# Editing a nanobody against a VapC family toxin

The surface covered by this nanobody was a largely helical face of a type II toxin-antitoxin system VapC family toxin from an Acidimicrobiaceae bacterium, with aromatic and aliphatic side chains bordered by charged ones.

Target sequence: MKFVDTSWWVAWALPDDARHNDALAMSARLGDGERLLTTSLVVGETWTFLRYRDGHRTAVGFLDEVEDFGSVGKLTVHAVTTEEQPRVWRWLRRHNERPYSSVDATSFEVMRARRLREALTFVLRV

Starting nanobody: QVQLVESGGGLVQAEGSLRLSCLVSGDFFELLRLGWYRQAPGKQREFVARILFGSRTSYADSVRGRFTISKDNSKKTLYLQMGSLQPEDTAVYYCRLEGTDDYWGQGTQVTVSS

Computed backbone of the complex, before any changes:
Amino acid sequence: MKFVDTSWWVAWALPDDARHNDALAMSARLGDGERLLTTSLVVGETWTFLRYRDGHRTAVGFLDEVEDFGSVGKLTVHAVTTEEQPRVWRWLRRHNERPYSSVDATSFEVMRARRLREALTFVLRV
Amino acid sequence: QVQLVESGGGLVQAEGSLRLSCLVSGDFFELLRLGWYRQAPGKQREFVARILFGSRTSYADSVRGRFTISKDNSKKTLYLQMGSLQPEDTAVYYCRLEGTDDYWGQGTQVTVSS
């Protein structure tokens, strides 16, 4: 199982993104039976970036692909819970080595809780 | 681990039609960006058509309006519907995974006779 963050989704969706070809190559190397995990916050952040960067059609196309992939069991969208929030906020208070977003901190907490070490990303260090 | 296998090439008369197929292995067909390329005798390999994100398509000017790229996620198959074929369309046609040079099909020969 691999975690997927905003940086990868954006690179995959946008042909003009500097990492677009790298994102496509990562998808080509996914093994049979691999499962993908993302969060509701990653989906929301990706929507917002695509909506501002490229427009409504691209942002809707992203949601359609996420739903289609979820419907066939290849992608899980983890709904971030109120029980996770205190751990995420504690993590954010302790970490100042980089300007982490709340989405990044939530992604780290979900990965930690699920013991995930692998990600489709250009920015997360796991 | 991704493998690409073309089929549907052959000999056809000018103004005729063919449909090429590319069967793609693996569980993540929907995440792949796929295209068709061709190489005529004595020429370099050239772009023909590709599927972009959101099912958007792009075509070489030489084939626009005559060729249609499509895919079927359930069959893990990329298609190229070729219509109004001319002798200059004679080439080996390749299926390719966009974004890398590591994943090409073996090619299928299309020959258009006058």

All structures and binding effects were computed and would need confirming by experiment. Numbering is sequential along each chain, rather than by an antibody scheme. Each variant was built on, and compared with, the baseline, the best design up to that point. Edited residues belong to the binder, and their contact partners to the target.

## 1. D27Y and L32I

In CDR1, D27 hydrogen-bonded to the target's D32–G33 loop despite sharing D32's charge, while L32 rested on target S27 and A28. On this prediction, the edits would make binding much stronger, and both were kept. Y27 lay against target A28, I32 made little contact, and binder F28 gained a backbone hydrogen bond to target L30. Relieved repulsion may have contributed, but neither edit was isolated.

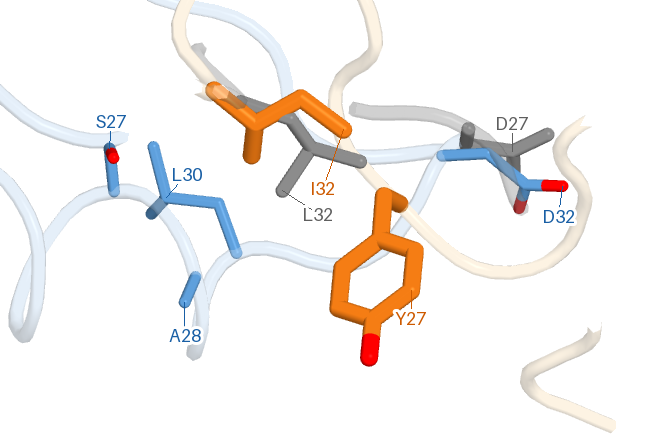
D27Y and L32I near target S27, A28 and D32, with old side chains gray, new ones orange and target residues blue. The close-ups each come from a single predicted structure, whose polar contacts are dashed; the text goes by what most predictions agree on, which may be fewer bonds.

## 2. F28L and R56D

F28 lay against target L30, E34, L36 and K74; in CDR2, R56 formed a salt bridge with target D54 and hydrogen bonds with A13 and T58. The binder carrying both edits was predicted to fall far below the baseline. L28 lost E34, and D56 paired only with target R57, apparently a poor exchange for arginine's network.

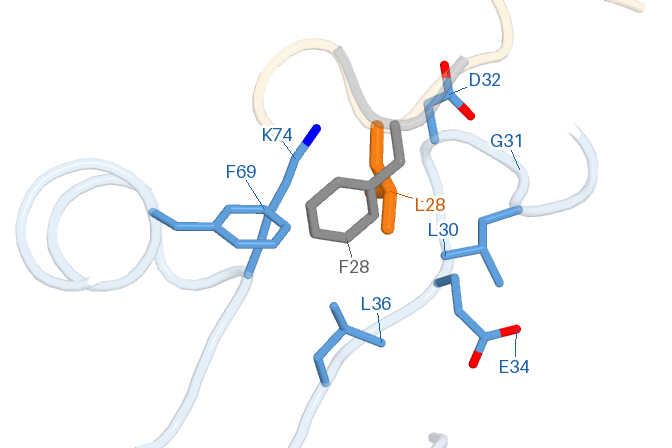
F28L beside target L30, E34, L36 and K74.

## 3. F28L and E30Y

F28L was now combined with replacement of E30, which touched target F69 and formed a salt bridge with K74. The pair may render the binder much less potent, according to the prediction. Y30 reached target V72 but could not maintain the salt bridge. The smaller L28 again lost E34, suggesting that it underfilled its site.

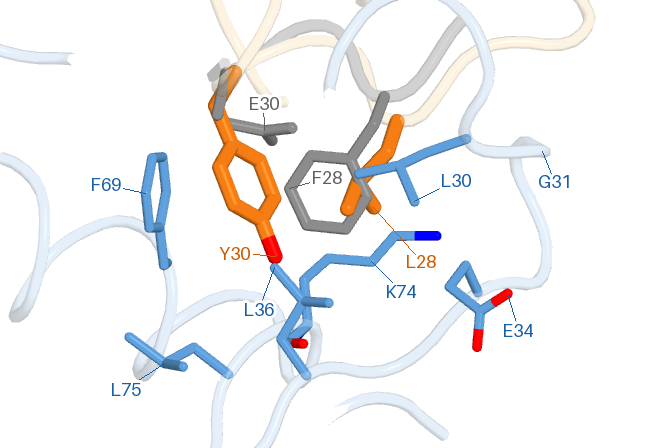
F28L and E30Y near target L36, F69 and K74.

## 4. F53Y and G99M

F53 sat among target W12, A13, G61 and E65, while G99 in CDR3 only grazed L24. Predicted binding became much weaker. Y53 added a hydrogen bond to the target T58 backbone and M99 covered L24 and A28, but binder L52 and S55 lost contacts. The added bulk may have unsettled CDR2.

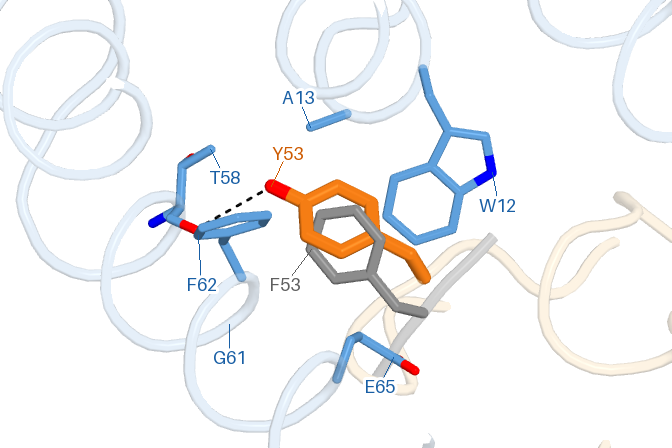
F53Y among target W12, A13, T58 and E65.

## 5. F28W, L52S and R56L

F28 occupied the patch around target L36, L52 touched W12, and R56 paired with D54. This variant was predicted to underperform the baseline substantially. W28 reached target F69, but S52 made no stable contact and L56 merely brushed R57. Losing both an apolar contact and a salt bridge probably contributed.

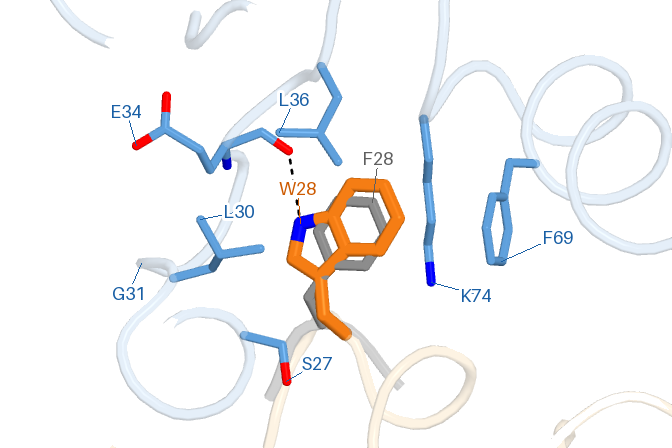
F28W beside target L30, L36 and F69.

## 6. L52M and S55G

L52 rested on target W12, and S55 hydrogen-bonded to the backbone of target R57. The edits may leave the binder far less potent, as modelled. Neither replacement held a contact, and binder R56 lost target A13 and P15. Two more flexible residues may have loosened the loop.

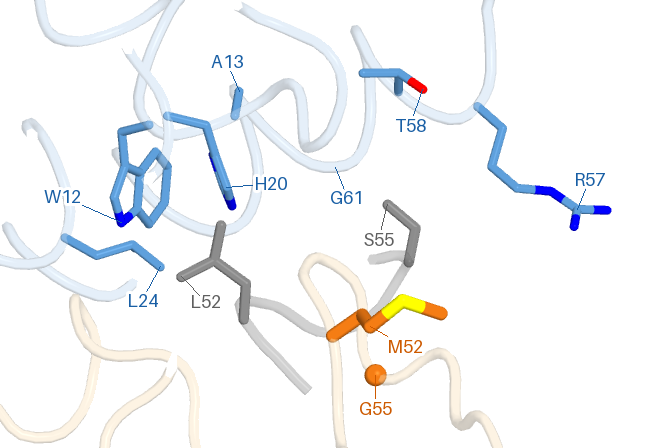
L52M and S55G near target W12 and R57.

## 7. F53R and T100W

F53 lay against target W12 and A13, whereas T100 only skimmed N21 and A25. On this prediction, binding would be much weaker. No reliable pose emerged, so the contacts offered no explanation, although burying arginine's charge in a largely apolar site could be costly.

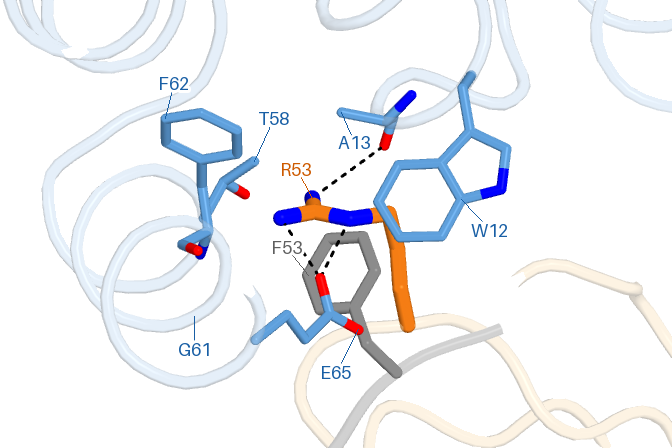
F53R with target W12, A13 and E65.

## 8. I32Y and G54L

I32 made marginal contact with target S27 and A28, and G54 had no stable partner. The edited binder was predicted to outperform the baseline, and replaced it. In a shifted pose, Y32 rested on target A28, while L54 covered R57 and T58 and hydrogen-bonded to R57 through its backbone. Binder Y27 now met target D32, G33 and K74. The larger side chains plausibly filled unused space.

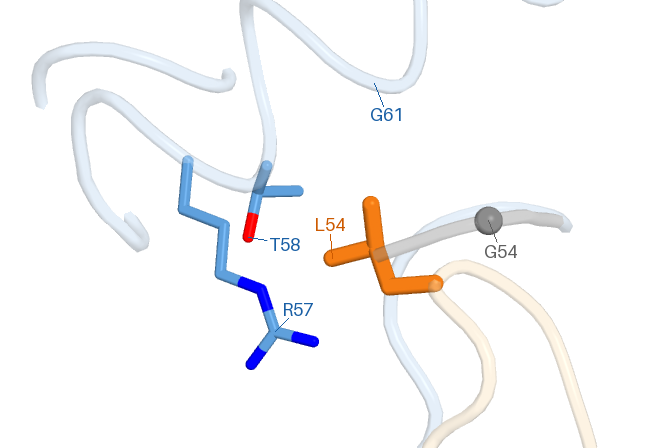
G54L beside target R57, T58 and G61.

## 9. Y27F and L31P

Y27 lay along target D32, G33 and K74; L31 touched W8, W12, S27 and F69, with a backbone hydrogen bond to W12. The pair may render the binder much less potent, by this calculation. No dependable pose was found. Proline, which constrains the backbone and lacks an amide hydrogen, may have distorted CDR1.

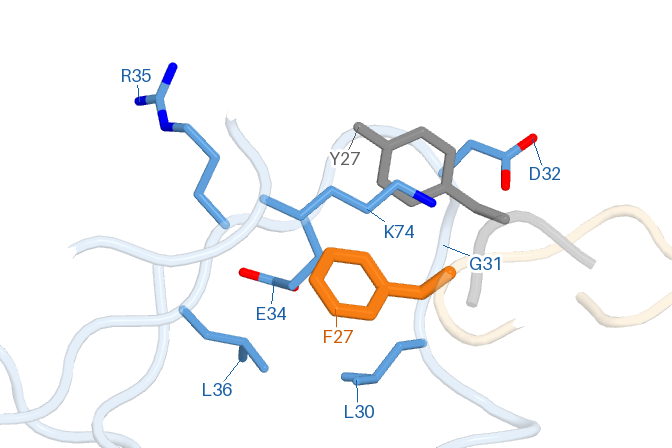
Y27F near target D32 and K74.

## 10. F53R and L54T

F53 contacted target W12, A13, G61, F62 and E65, and L54 covered R57 and T58. Predicted binding was far weaker. The pose was again uncertain, as in the earlier F53R variant, suggesting that arginine suited this site poorly, although it was never tested alone.

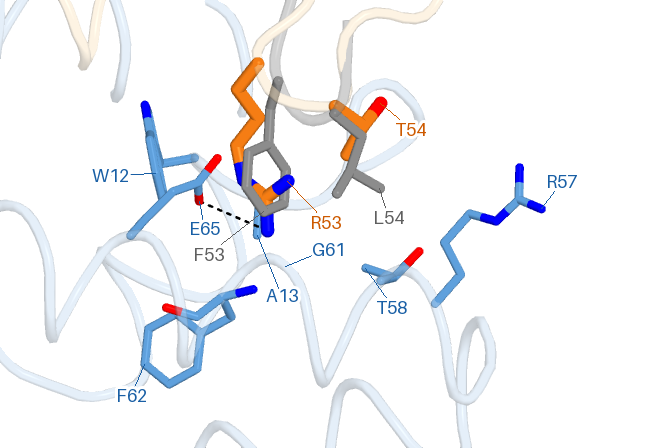
F53R and L54T near target W12, R57 and F62.

## 11. Y27D and E30S

Y27 touched the target's D32–G33 loop, and E30 paired with target K74. This variant was predicted to roughly match the baseline, which was retained. D27 took over the salt bridge to K74, while S30 hydrogen-bonded to target E65. These gains may have offset renewed repulsion from target D32; tyrosine at 27 appeared dispensable here.

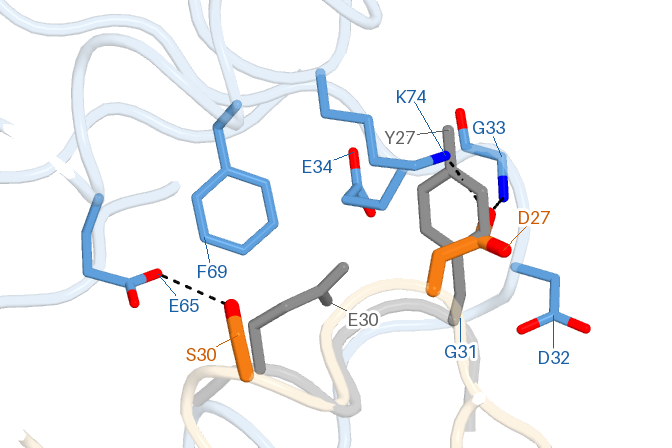
Y27D and E30S near target D32, E65 and K74.

## 12. Y27D, Y32L and R56T

Y27 contacted target D32 and K74, Y32 rested on A28, and R56 bonded to D54 and T58. Together the edits may make the binder far less potent, as computed. D27 faced target D32 without a compensating salt bridge, L32 touched S27 and A28, and T56 only grazed R57. Losing arginine's bonds was one likely cost.

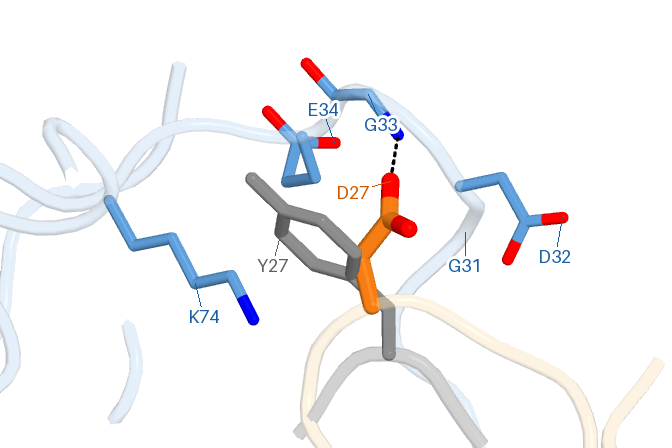
Y27D beside target D32, G33 and K74.

## 13. E30W and L97F

E30 contacted target F69 and K74, and L97 touched A28. On this prediction, the edits would weaken binding greatly. W30 lay against target F69 and V72, and F97 added L24, but the salt bridge vanished, as did backbone hydrogen bonds from binder Y27 and L54. The large rings may have displaced their neighbours.

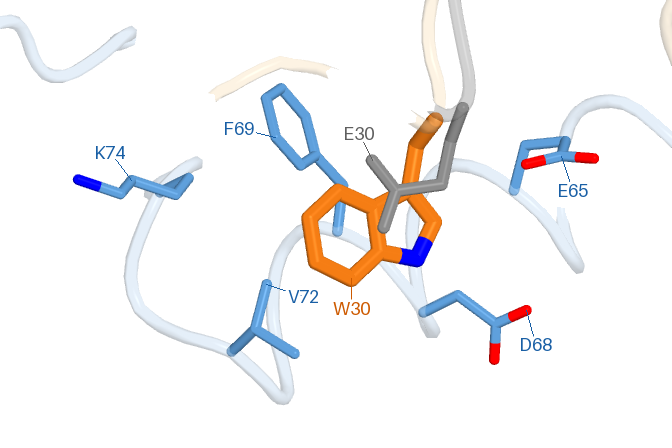
E30W near target F69, V72 and K74.

## 14. Y27F, Y32S and R56K

The two tyrosines covered the target's D32 loop and A28, while R56 engaged D54 and T58. The resulting binder was predicted to underperform the baseline. K56 preserved both of arginine's interactions, but F27 made only glancing contacts and S32 none that persisted, so the loss probably arose in CDR1.

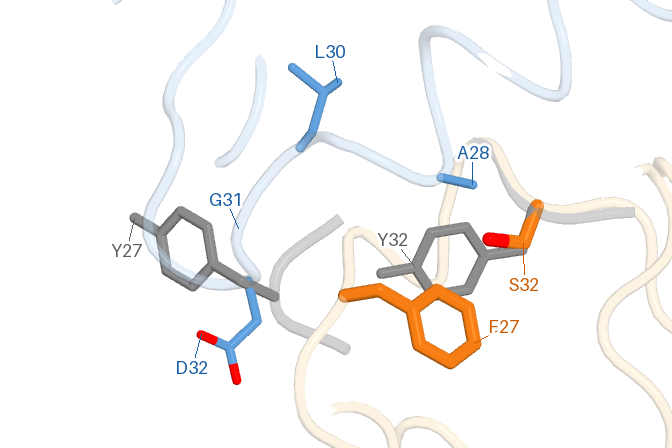
Y27F and Y32S near target A28 and D32.

## 15. L31V and R33L

L31 touched target W8, W12, S27 and F69; R33 hydrogen-bonded to H20 and lay against L24. The pair may render the binder much less potent, in the model. The shorter V31 lost W8 and S27, and L33 kept only L24. Reduced reach and the missing hydrogen bond could both have mattered.

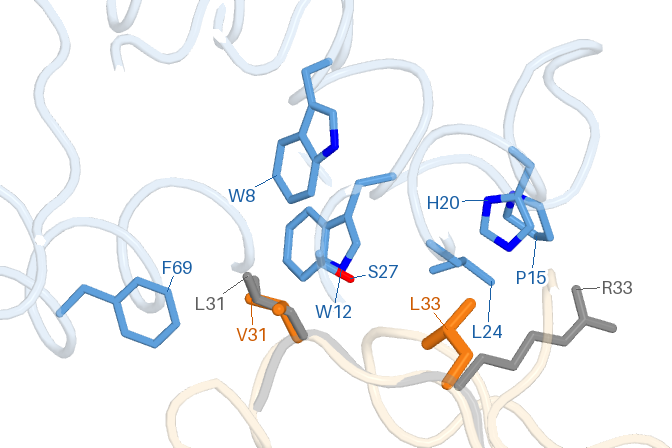
L31V and R33L near target W12, H20 and L24.

## 16. Y27V and F28W

Y27 lay along the target's D32 loop, and F28 contacted L30, E34, L36, F69 and K74. Predicted binding was much weaker. V27 scarcely engaged the loop, while W28 lost target L30 and E34. Tryptophan may have been too large to sit as phenylalanine did.

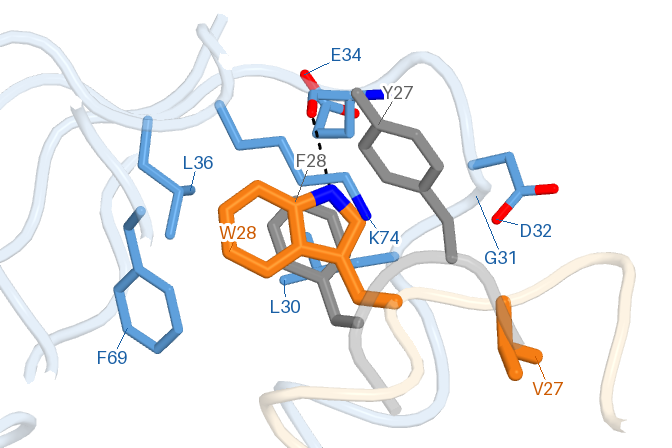
Y27V and F28W near target D32, L36 and F69.

## 17. F28M, L31S and R33M

F28 and L31 shared target F69, and R33 contacted H20 and L24. The binder with these edits was predicted to fall well below the baseline. No trustworthy pose remained to explain this, but the edits removed much of CDR1's apolar bulk and a hydrogen-bond donor.

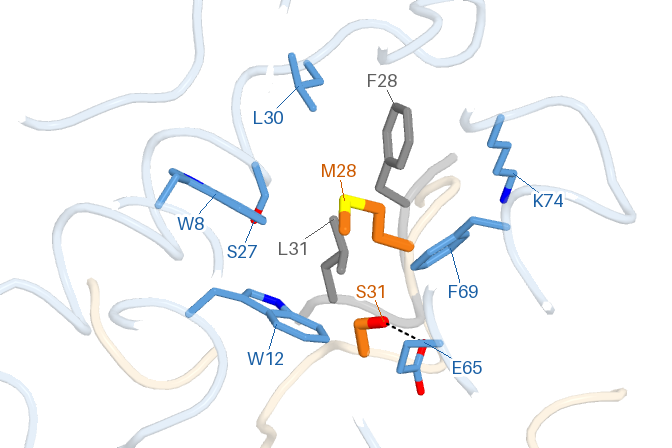
F28M and L31S near target W12, L30 and F69.

## 18. E30S, L52F and T100S

E30 paired with target K74, L52 touched P15, and T100 touched A25. The edits may render the binder more potent, according to the prediction, and all were kept. F52 spanned target W12, P15, H20 and L24, S100 hydrogen-bonded to N21 and D22, and S30 to E65. Since E30S had appeared in a roughly neutral variant, the better-filled pocket and new CDR3 bonds seemed the likelier contributors.

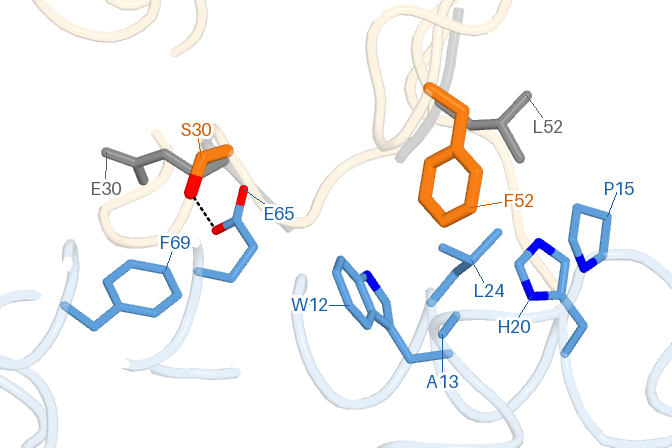
L52F and E30S near target W12, H20, L24 and E65.

## 19. F28H, F52D and E98D

F28 and F52 occupied the patches around target L36 and W12, respectively, while E98 grazed L24. On this prediction, binding would be far weaker. H28 lost target L36 and K74, D52 only brushed P15, and D98 remained peripheral. Polar replacements probably suited both apolar patches poorly.

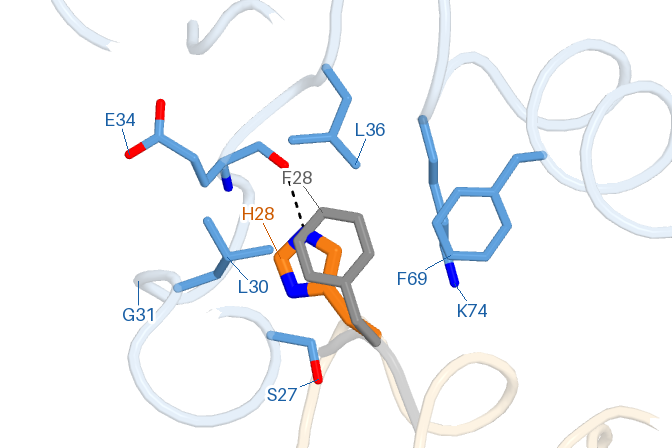
F28H beside target L30, E34 and F69.

## The final design and the target's preferences

Variant 18 was the best overall, with a confidently modelled interface and much stronger predicted binding than the start. It carried D27Y, E30S, L32Y, L52F, G54L and T100S.

Final nanobody: QVQLVESGGGLVQAEGSLRLSCLVSGYFFSLYRLGWYRQAPGKQREFVARIFFLSRTSYADSVRGRFTISKDNSKKTLYLQMGSLQPEDTAVYYCRLEGSDDYWGQGTQVTVSS

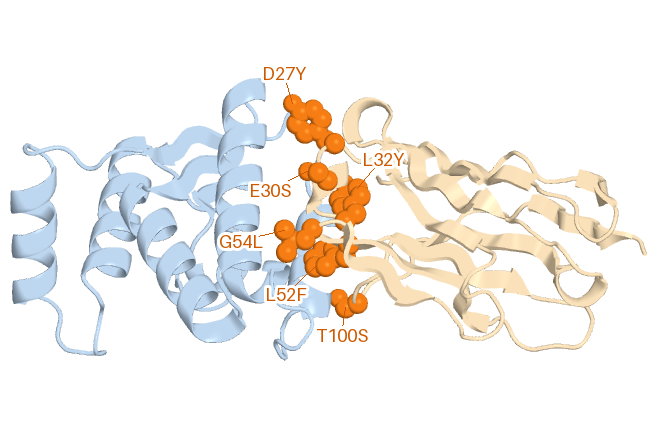
The final complex, with the target pale blue, the binder pale orange and side chains changed from the start as orange spheres.

Because edits were always combined, individual preferences remained inferences. The predictions favored an apolar core of binder F28 against target L30, L36 and F69, L31 against W12 and F69, and F52 and F53 around W12. Beside it, they favored binder Y32 on target A28 and L54 on R57 and T58.

At the rim, they favored a positive side chain at binder 56 for target D54, R33 for target H20, and small hydroxyl-bearing residues at 30 and 100 for target E65, N21 and D22. Position 27 accepted tyrosine, or aspartate when paired with target K74. The predictions argued against replacing F28, L31 or F53, placing polar residues at 52, removing the positive charge at 56, or putting large rings at 30.